An arginine on a loop of the target, a diamine N-acetyltransferase from Bacteroidota, draws acidic side chains from separate helices of the starting binder, a 63-residue miniprotein. All the structures and outcomes described here are computed, and none comes from an experiment.

Target sequence: MNITLRNAQKQDIPQIIELIKELALYEKALEQVSITPEELERDGFCEHPLFWIILAEHKNEIIGMSFYYIRYSTWKGKCLYLEDIIVKETYRRMGIGKLLFDATIEEAKKIDAALLTWQVLEWNTPAIHFYEKYKASFDPEWLNGKLTKEQIKHFNK

Starting binder: NPEDEELMERLIDLIEEEAAKIDDPKDRAAYFEEMMRIADQIEDPELREDFKDELIKVFMFKL

Predicted structure:
């Protein structure tokens, strides 16, 4: 099997969105996906990108991706934040997740990141077992806060 | 041993088929954990770790 890793280009946006939606459907959260091709192009394929994507490709088909960005810790400095690794369902069992995660570690090394950091759902035990093989540690005490776009929009001091 | 490896591949195929019938992601993760507990009973360390690696691949959609 011939799998190549490469950086995403804006022409890849349709297949990137397909991967994002495939995962959301699997997690029964498709309705929560609100990003558009126009937003991805504007935010990621511009002079100052907000994110980067490593793609796994087989015979010109995109079969997986690692989606990451830079997070700055006031204690540690520059960190690489892994938002998602997604592998197409029909390509599981081929080690694509490992290839993508290893490539993400190499990116963290290249930028001299203080941490490679991510979140994982507590019940996603297959992924937790995968990360544990890398000796990753998890800190469950931190709550993730949010205000929705509508809450922000309607904020009145 | 080639026969053990063939049996393990067949078992992994069966587990993948059964996992595909489970619609809820949390129930799939529970099934994964049960299969990992069964895998812990494999005495051959190399075969045990190979089987566990395959289970992770079968059940892992997102990292």
């Amino acid at each position: 099997m011939n799998i190549t890793l490469r950086n995403a280009q804006k022409q890849d946006i349709p297949q990137i969105i397909e991967l994002i939606k495939e995962l959301a459907l699997y997690e029964k959260a498709l309705e929560q996906v609100s990003i558009t091709p126009e937003e991805l192009e504007r935010d990621g394929f511009c002079e100052h990108p907000l994110f980067w994507i490593i793609l796994a490709e087989h015979k010109n088909e995109i079969i997986g991706m690692s989606f990451y960005y830079i997070r700055y810790s006031t204690w540690k400095g520059k960190c690489l934040y892994l938002e998602d690794i997604i592998v197409k369902e029909t390509y599981r069992r081929m080690g694509i997740g490992k290839l993508l995660f290893d490539a993400t570690i190499e990116e963290a090394k290249k930028i001299d990141a203080a941490l490679l950091t991510w979140q994982v759902l507590e019940w996603n035990t297959p992924a937790i077992h995968f990360y544990e093989k890398y000796k990753a540690s998890f800190d469950p005490e931190w709550l993730n806060g949010k205000l929705t776009k509508e809450q922000i929009k309607h904020f009145n001091k | 041993n080639p026969e053990d490896e063939e049996l393990m591949e067949r078992l992994i195929d069966l587990i993948e088929e059964e996992a595909a019938k489970i619609d809820d992601p949390k129930d799939r993760a529970a099934y994964f954990e049960e299969m990992m507990r069964i895998a812990d009973q494999i005495e051959d360390p190399e075969l045990r770790e190979d089987f566990k690696d395959e289970l992770i691949k079968v059940f892992m959609f997102k990292l």

That arginine is the target's R93, paired with the binder's E9, D13 and E16 in helix 1 and E54 in helix 3. Binder helix 2 lies against the target's Y26, W123 and the helix beginning at T125, while the binder's tail reaches the strand holding the target's D84 and I85. Each mutant is made from, and compared with, the reference: the best design so far, initially the starting binder.

Q: In the binder's tail, K62 touches the target's L23, forms a salt bridge with its D84 and makes a backbone hydrogen bond to its N124. What does K62R do?

A: Predicted affinity holds steady, and the reference stays. Arginine keeps these contacts and adds a salt bridge to the target's E27, with no evident benefit. Either positive side chain seems to serve.

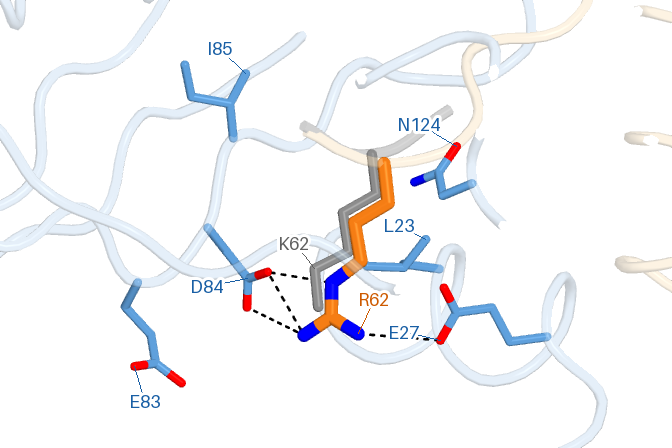
K62R near the target's L23, E27, D84 and N124, with the old side chain gray, the new one orange and target residues blue. These views use one predicted model apiece and draw its polar contacts as dashes; only those that persist from model to model count as bonds in the text.

Q: The binder's F32, in helix 2, rests on the target's T125, P126 and H129, and its I56, in helix 3, on the target's H129 and F130. How does F32Q with I56H fare?

A: The pair is predicted to weaken binding greatly and is dropped. The mutant cannot be placed reliably on the target, so its contacts are unknown. Making both side chains polar probably spoils a shared hydrophobic patch, though neither change can be blamed individually.

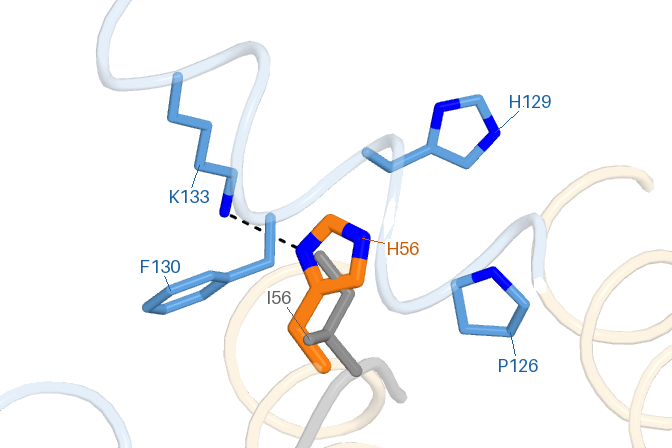
I56H beside the target's P126, H129, F130 and K133.

Q: The binder's last residue, L63, shares a backbone hydrogen bond with the target's I85 and contacts its I85, G97, A127, F130 and Y131. What follows from L63A?

A: Predicted affinity rises, and this mutant becomes the reference. Alanine keeps the backbone bond but otherwise touches only the target's Y131. Elsewhere, the binder's F61 gains a backbone hydrogen bond with the target's V87, and the binder's E49 a salt bridge with the target's K133. A smaller side chain may let the tail settle better along the target's strand.

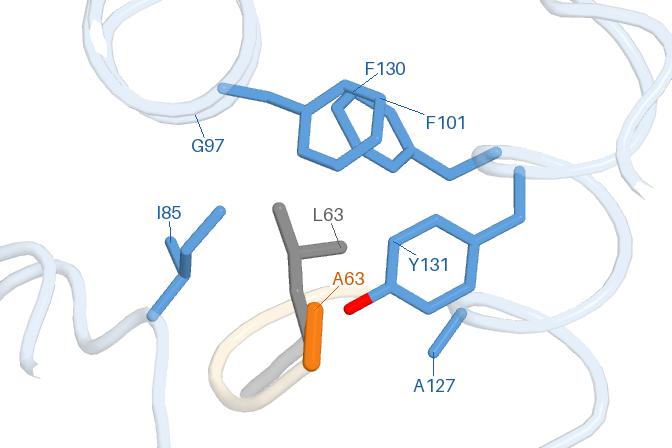
L63A among the target's I85, G97, A127, F130 and Y131.

Q: With alanine next door, the binder's K62 still meets the target's L23, D84 and N124. What does K62R do in this setting?

A: Binding is predicted to stay about the same, so lysine remains. Arginine makes the same contacts, this time without reaching the target's E27.

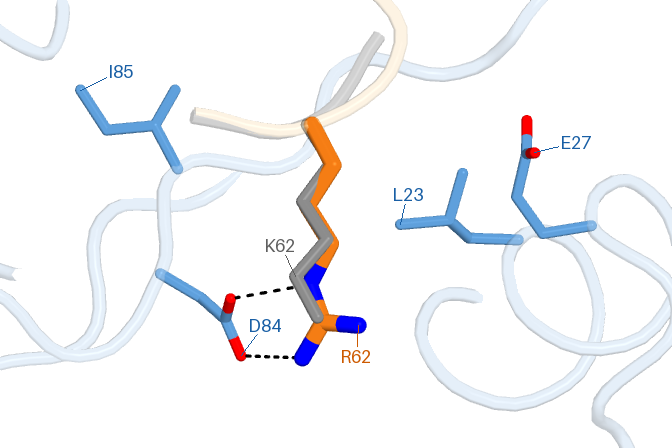
K62R with the target's L23, E27, D84 and I85.

Q: R28, in binder helix 2, lies against the target's Y26 and hydrogen-bonds to it, including to its backbone. What happens with R28P?

A: Predicted affinity falls sharply, and the change is discarded. No dependable model of the complex emerges. Proline cannot donate arginine's hydrogen bonds and tends to disturb helices, and either could contribute.

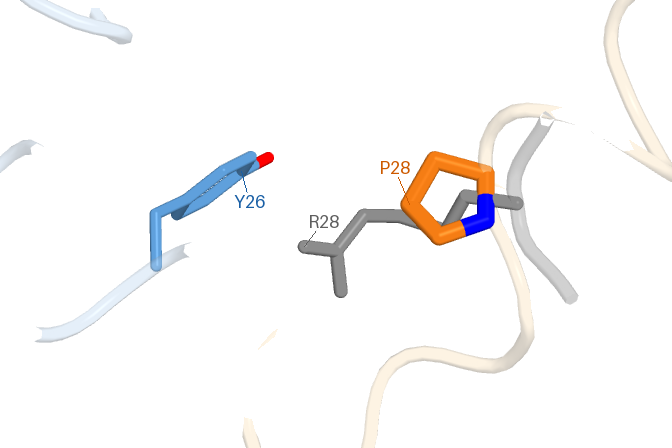
R28P next to the target's Y26.

Q: In the tail, the binder's M60 touches the target's A127 and F130. The binder's F61 touches the target's L23, Y26, E27 and R92, besides its backbone bond with the target's V87. What about M60L with F61V?

A: Together they leave predicted affinity essentially unchanged and are not kept. Leucine takes over methionine's contacts, while valine loses only the target's E27. The tail apparently tolerates other hydrophobic side chains, with no need for a ring at 61.

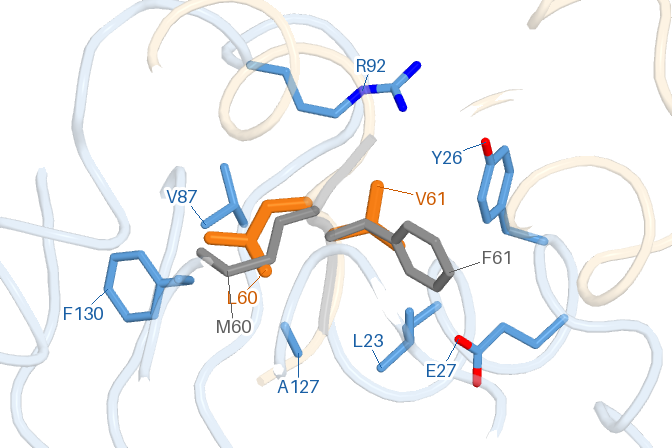
M60L and F61V with the target's L23, Y26, V87, R92, A127 and F130.

Q: A20, in binder helix 1, has no lasting contact with the target, while the binder's F61 meets the target's L23, Y26, E27, R92 and V87. How do A20D and F61I fare together?

A: They are predicted to strengthen binding, and both enter the reference. Aspartate forms a salt bridge with the target's R92, although it also sits near the like charge of the target's E89. Isoleucine keeps the target's L23, Y26 and the V87 backbone bond, giving up the rest. The binder's I12 now touches the target's R93, and the binder's E16 the target's R92. A closer fit of helix 1 to this arginine pair is a plausible cause, but the credit cannot be divided between the changes.

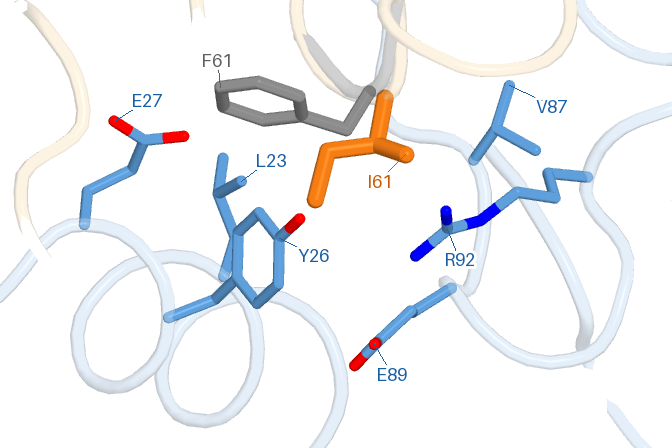
F61I near the target's L23, Y26, V87 and R92.

Q: The binder's F32 covers the target's T125, P126 and H129. What does F32H do alone?

A: This change is predicted to weaken binding, so phenylalanine stays. Histidine retains only the target's P126. Its smaller, more polar ring probably covers the patch less well, which fits the earlier loss with glutamine here, though that mutant also carried I56H.

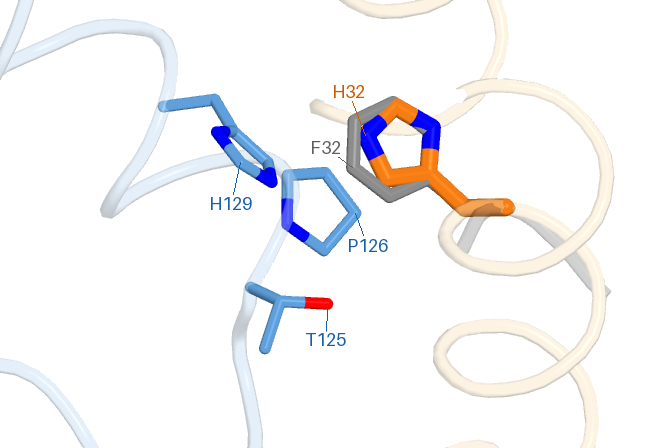
F32H against the target's T125, P126 and H129.

Q: E54, in binder helix 3, forms a salt bridge with the target's R93. What is the effect of E54D?

A: Predicted affinity hardly moves, and the reference stands. The shorter aspartate has no persistent contact with the target. The lost bridge may matter little because acids in helix 1 also serve that arginine.

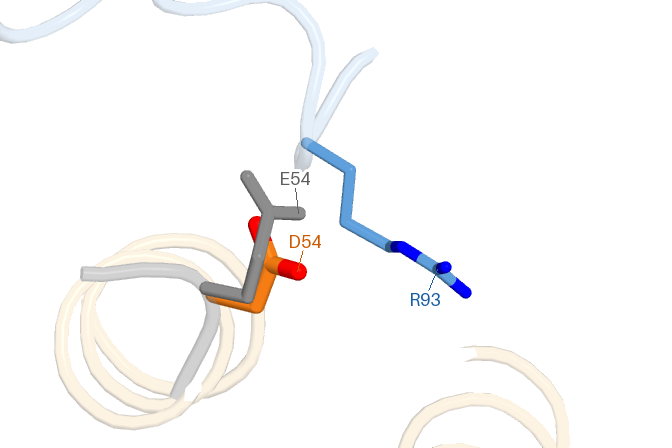
E54D and the target's R93.

Q: The binder's R10, in helix 1, makes no regular target contact, and its K62 meets the target's L23, D84 and N124. What comes of R10Q with K62R?

A: No real shift in binding is predicted, and neither is adopted. Glutamine also stays clear of the target. Arginine at 62 keeps lysine's contacts and adds the bridge to the target's E27, again without apparent reward.

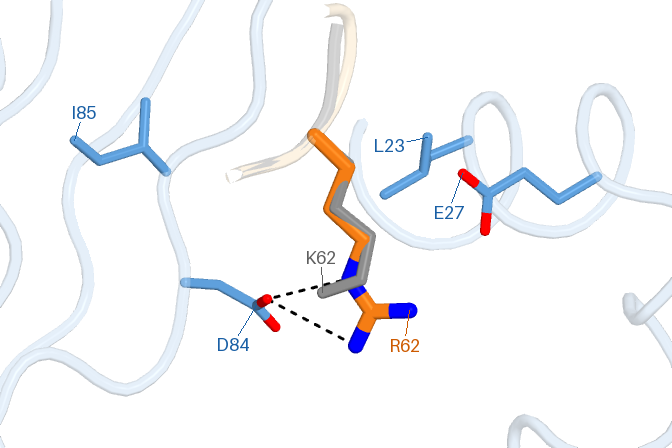
K62R beside the target's L23, E27, D84 and I85.

Q: E16, in binder helix 1, leans on the target's R92 and forms a salt bridge with its R93. How does E16M fare?

A: Predicted affinity stays level, so glutamate is retained. Methionine lies against both arginines without a salt bridge, and the binder's V58 loses its backbone hydrogen bond to the target's R92. Contact with the arginines' long side chains may offset these losses.

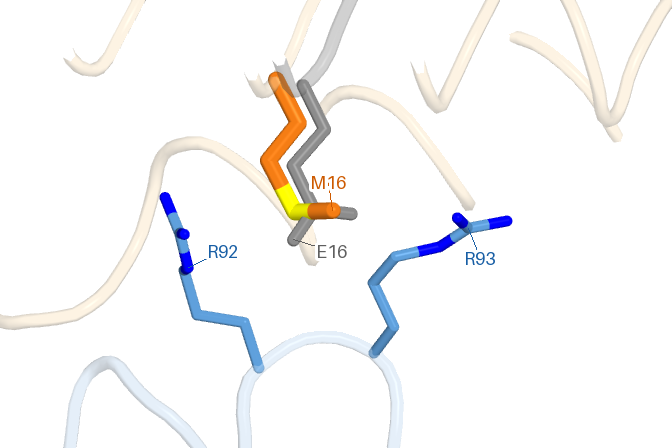
E16M alongside the target's R92 and R93.

Q: The binder's R28 both touches and hydrogen-bonds to the target's Y26. What does R28F do?

A: Predicted affinity falls, and arginine stays. Phenylalanine still lies against the tyrosine but makes no hydrogen bonds to it. Since proline cannot supply them either, both results suggest that these bonds matter.

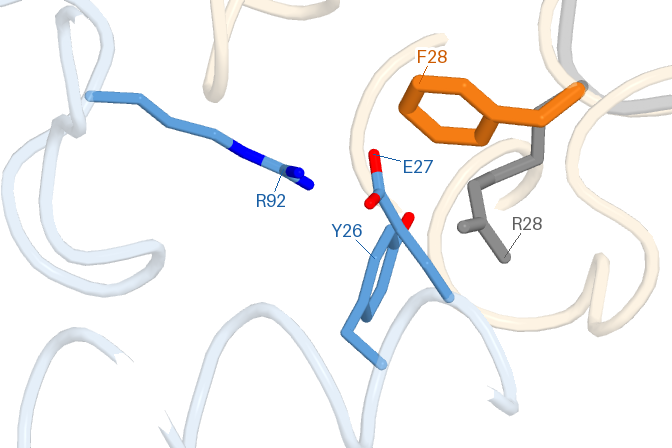
R28F near the target's Y26, E27 and R92.

Q: K26, in binder helix 2, rests against the target's W123. What happens with K26I?

A: The mutant is predicted to bind about as well as the reference and is set aside. Isoleucine touches the same tryptophan, suggesting that the contact relies on lysine's carbon chain more than its charge.

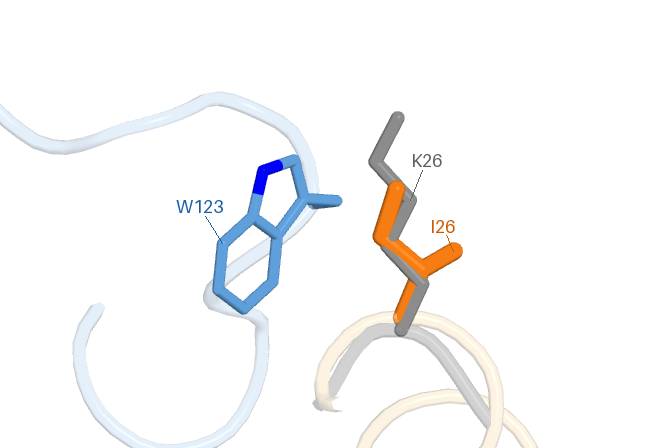
K26I beside the target's W123.

Q: The binder's K62 still engages the target's L23, D84 and N124. What does K62R do alone in the current reference?

A: Once more, predicted affinity is much the same, and lysine is kept. Arginine preserves those contacts and bridges to the target's E27, a reminder that an extra salt bridge need not improve a design.

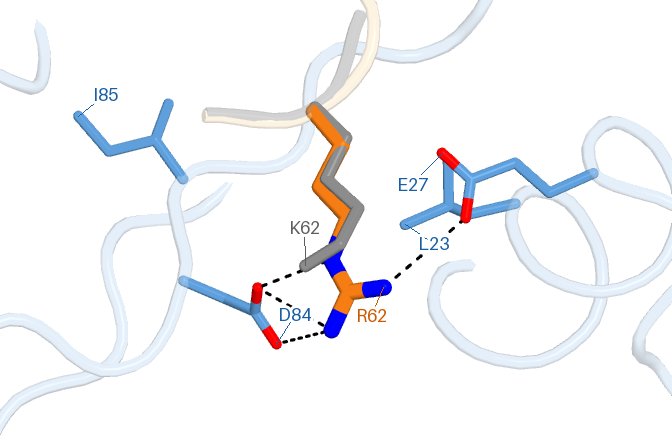
K62R among the target's L23, E27, D84 and I85.

Q: The binder's E16 meets the target's R92 and R93, and the binder's D23, in the loop after helix 1, touches the target's K28. What about E16Q with D23E?

A: Binding is predicted neither to strengthen nor to weaken, and the pair is left out. Glutamine still touches the target's R92 and swaps the salt bridge to its R93 for a hydrogen bond. The longer glutamate at 23 adds a salt bridge with the target's K28. The effects may cancel, or both may be small.

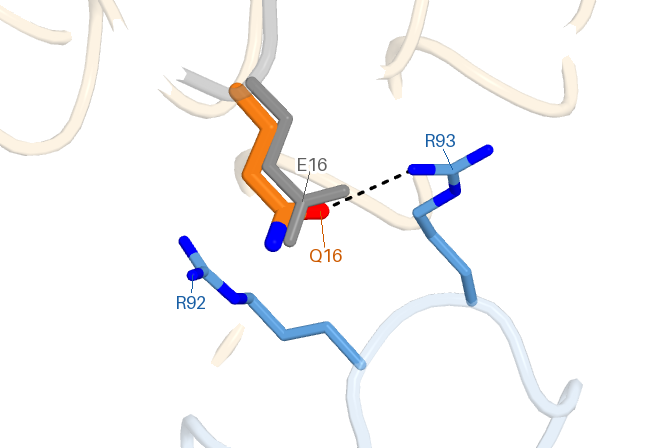
E16Q with the target's R92 and R93.

Q: D24, in the same binder loop, has no sustained contact with the target. What follows from D24A?

A: Predicted affinity is about unchanged, and so is the reference. Alanine does not engage the target either, so there is probably little to gain or lose.

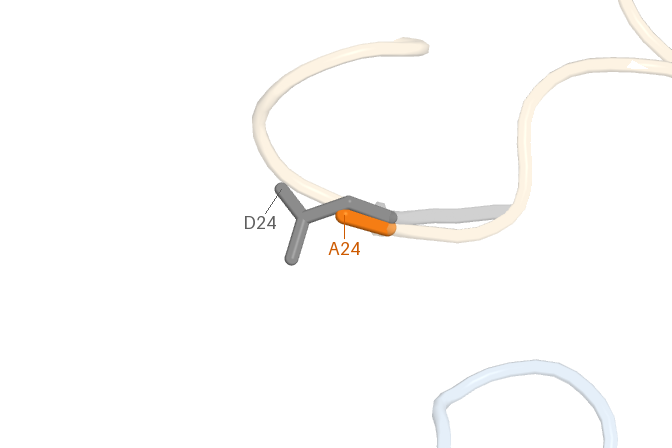
D24A, with no target residue near enough to be drawn.

The best design overall carries A20D, F61I and L63A. It is predicted to bind far more strongly than the starting binder, and its interface is modelled with confidence.

Final binder: NPEDEELMERLIDLIEEEADKIDDPKDRAAYFEEMMRIADQIEDPELREDFKDELIKVFMIKA

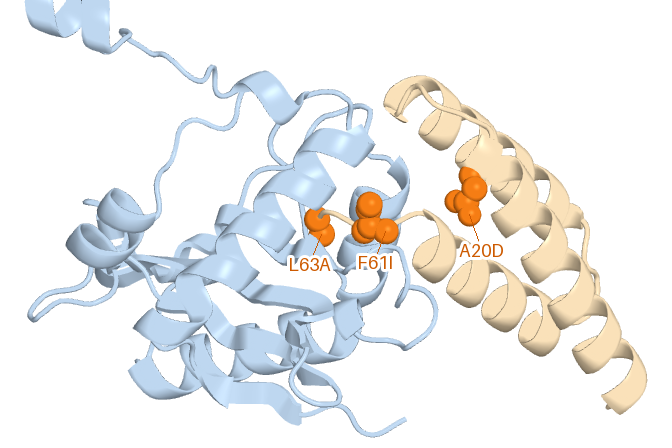
The whole final complex, with the target pale blue, the binder pale orange and the side chains that differ from the start as orange spheres.

For this target, the predictions favor a helix 2 with arginine at 28, hydrogen-bonding to the target's Y26, and phenylalanine at 32, covering the target's T125, P126 and H129. They favor keeping the binder's I56 hydrophobic, although it was only changed alongside F32. In the tail they favor hydrophobic side chains at 60 and 61, lysine or arginine at 62 facing the target's D84, and a small alanine at 63, with backbone bonds to the target's I85 and V87.

The target's R92 and R93 appear suited to an acidic binder face, including aspartate at 20, whose predicted benefit was seen only together with isoleucine at 61. The salt bridge from either binder position 16 or 54 can be spared, and position 26 accepts lysine or isoleucine. The choices to avoid, by these predictions, are proline or phenylalanine at 28, histidine at 32, polar side chains at 32 and 56 together, and a return to the bulkier leucine at 63.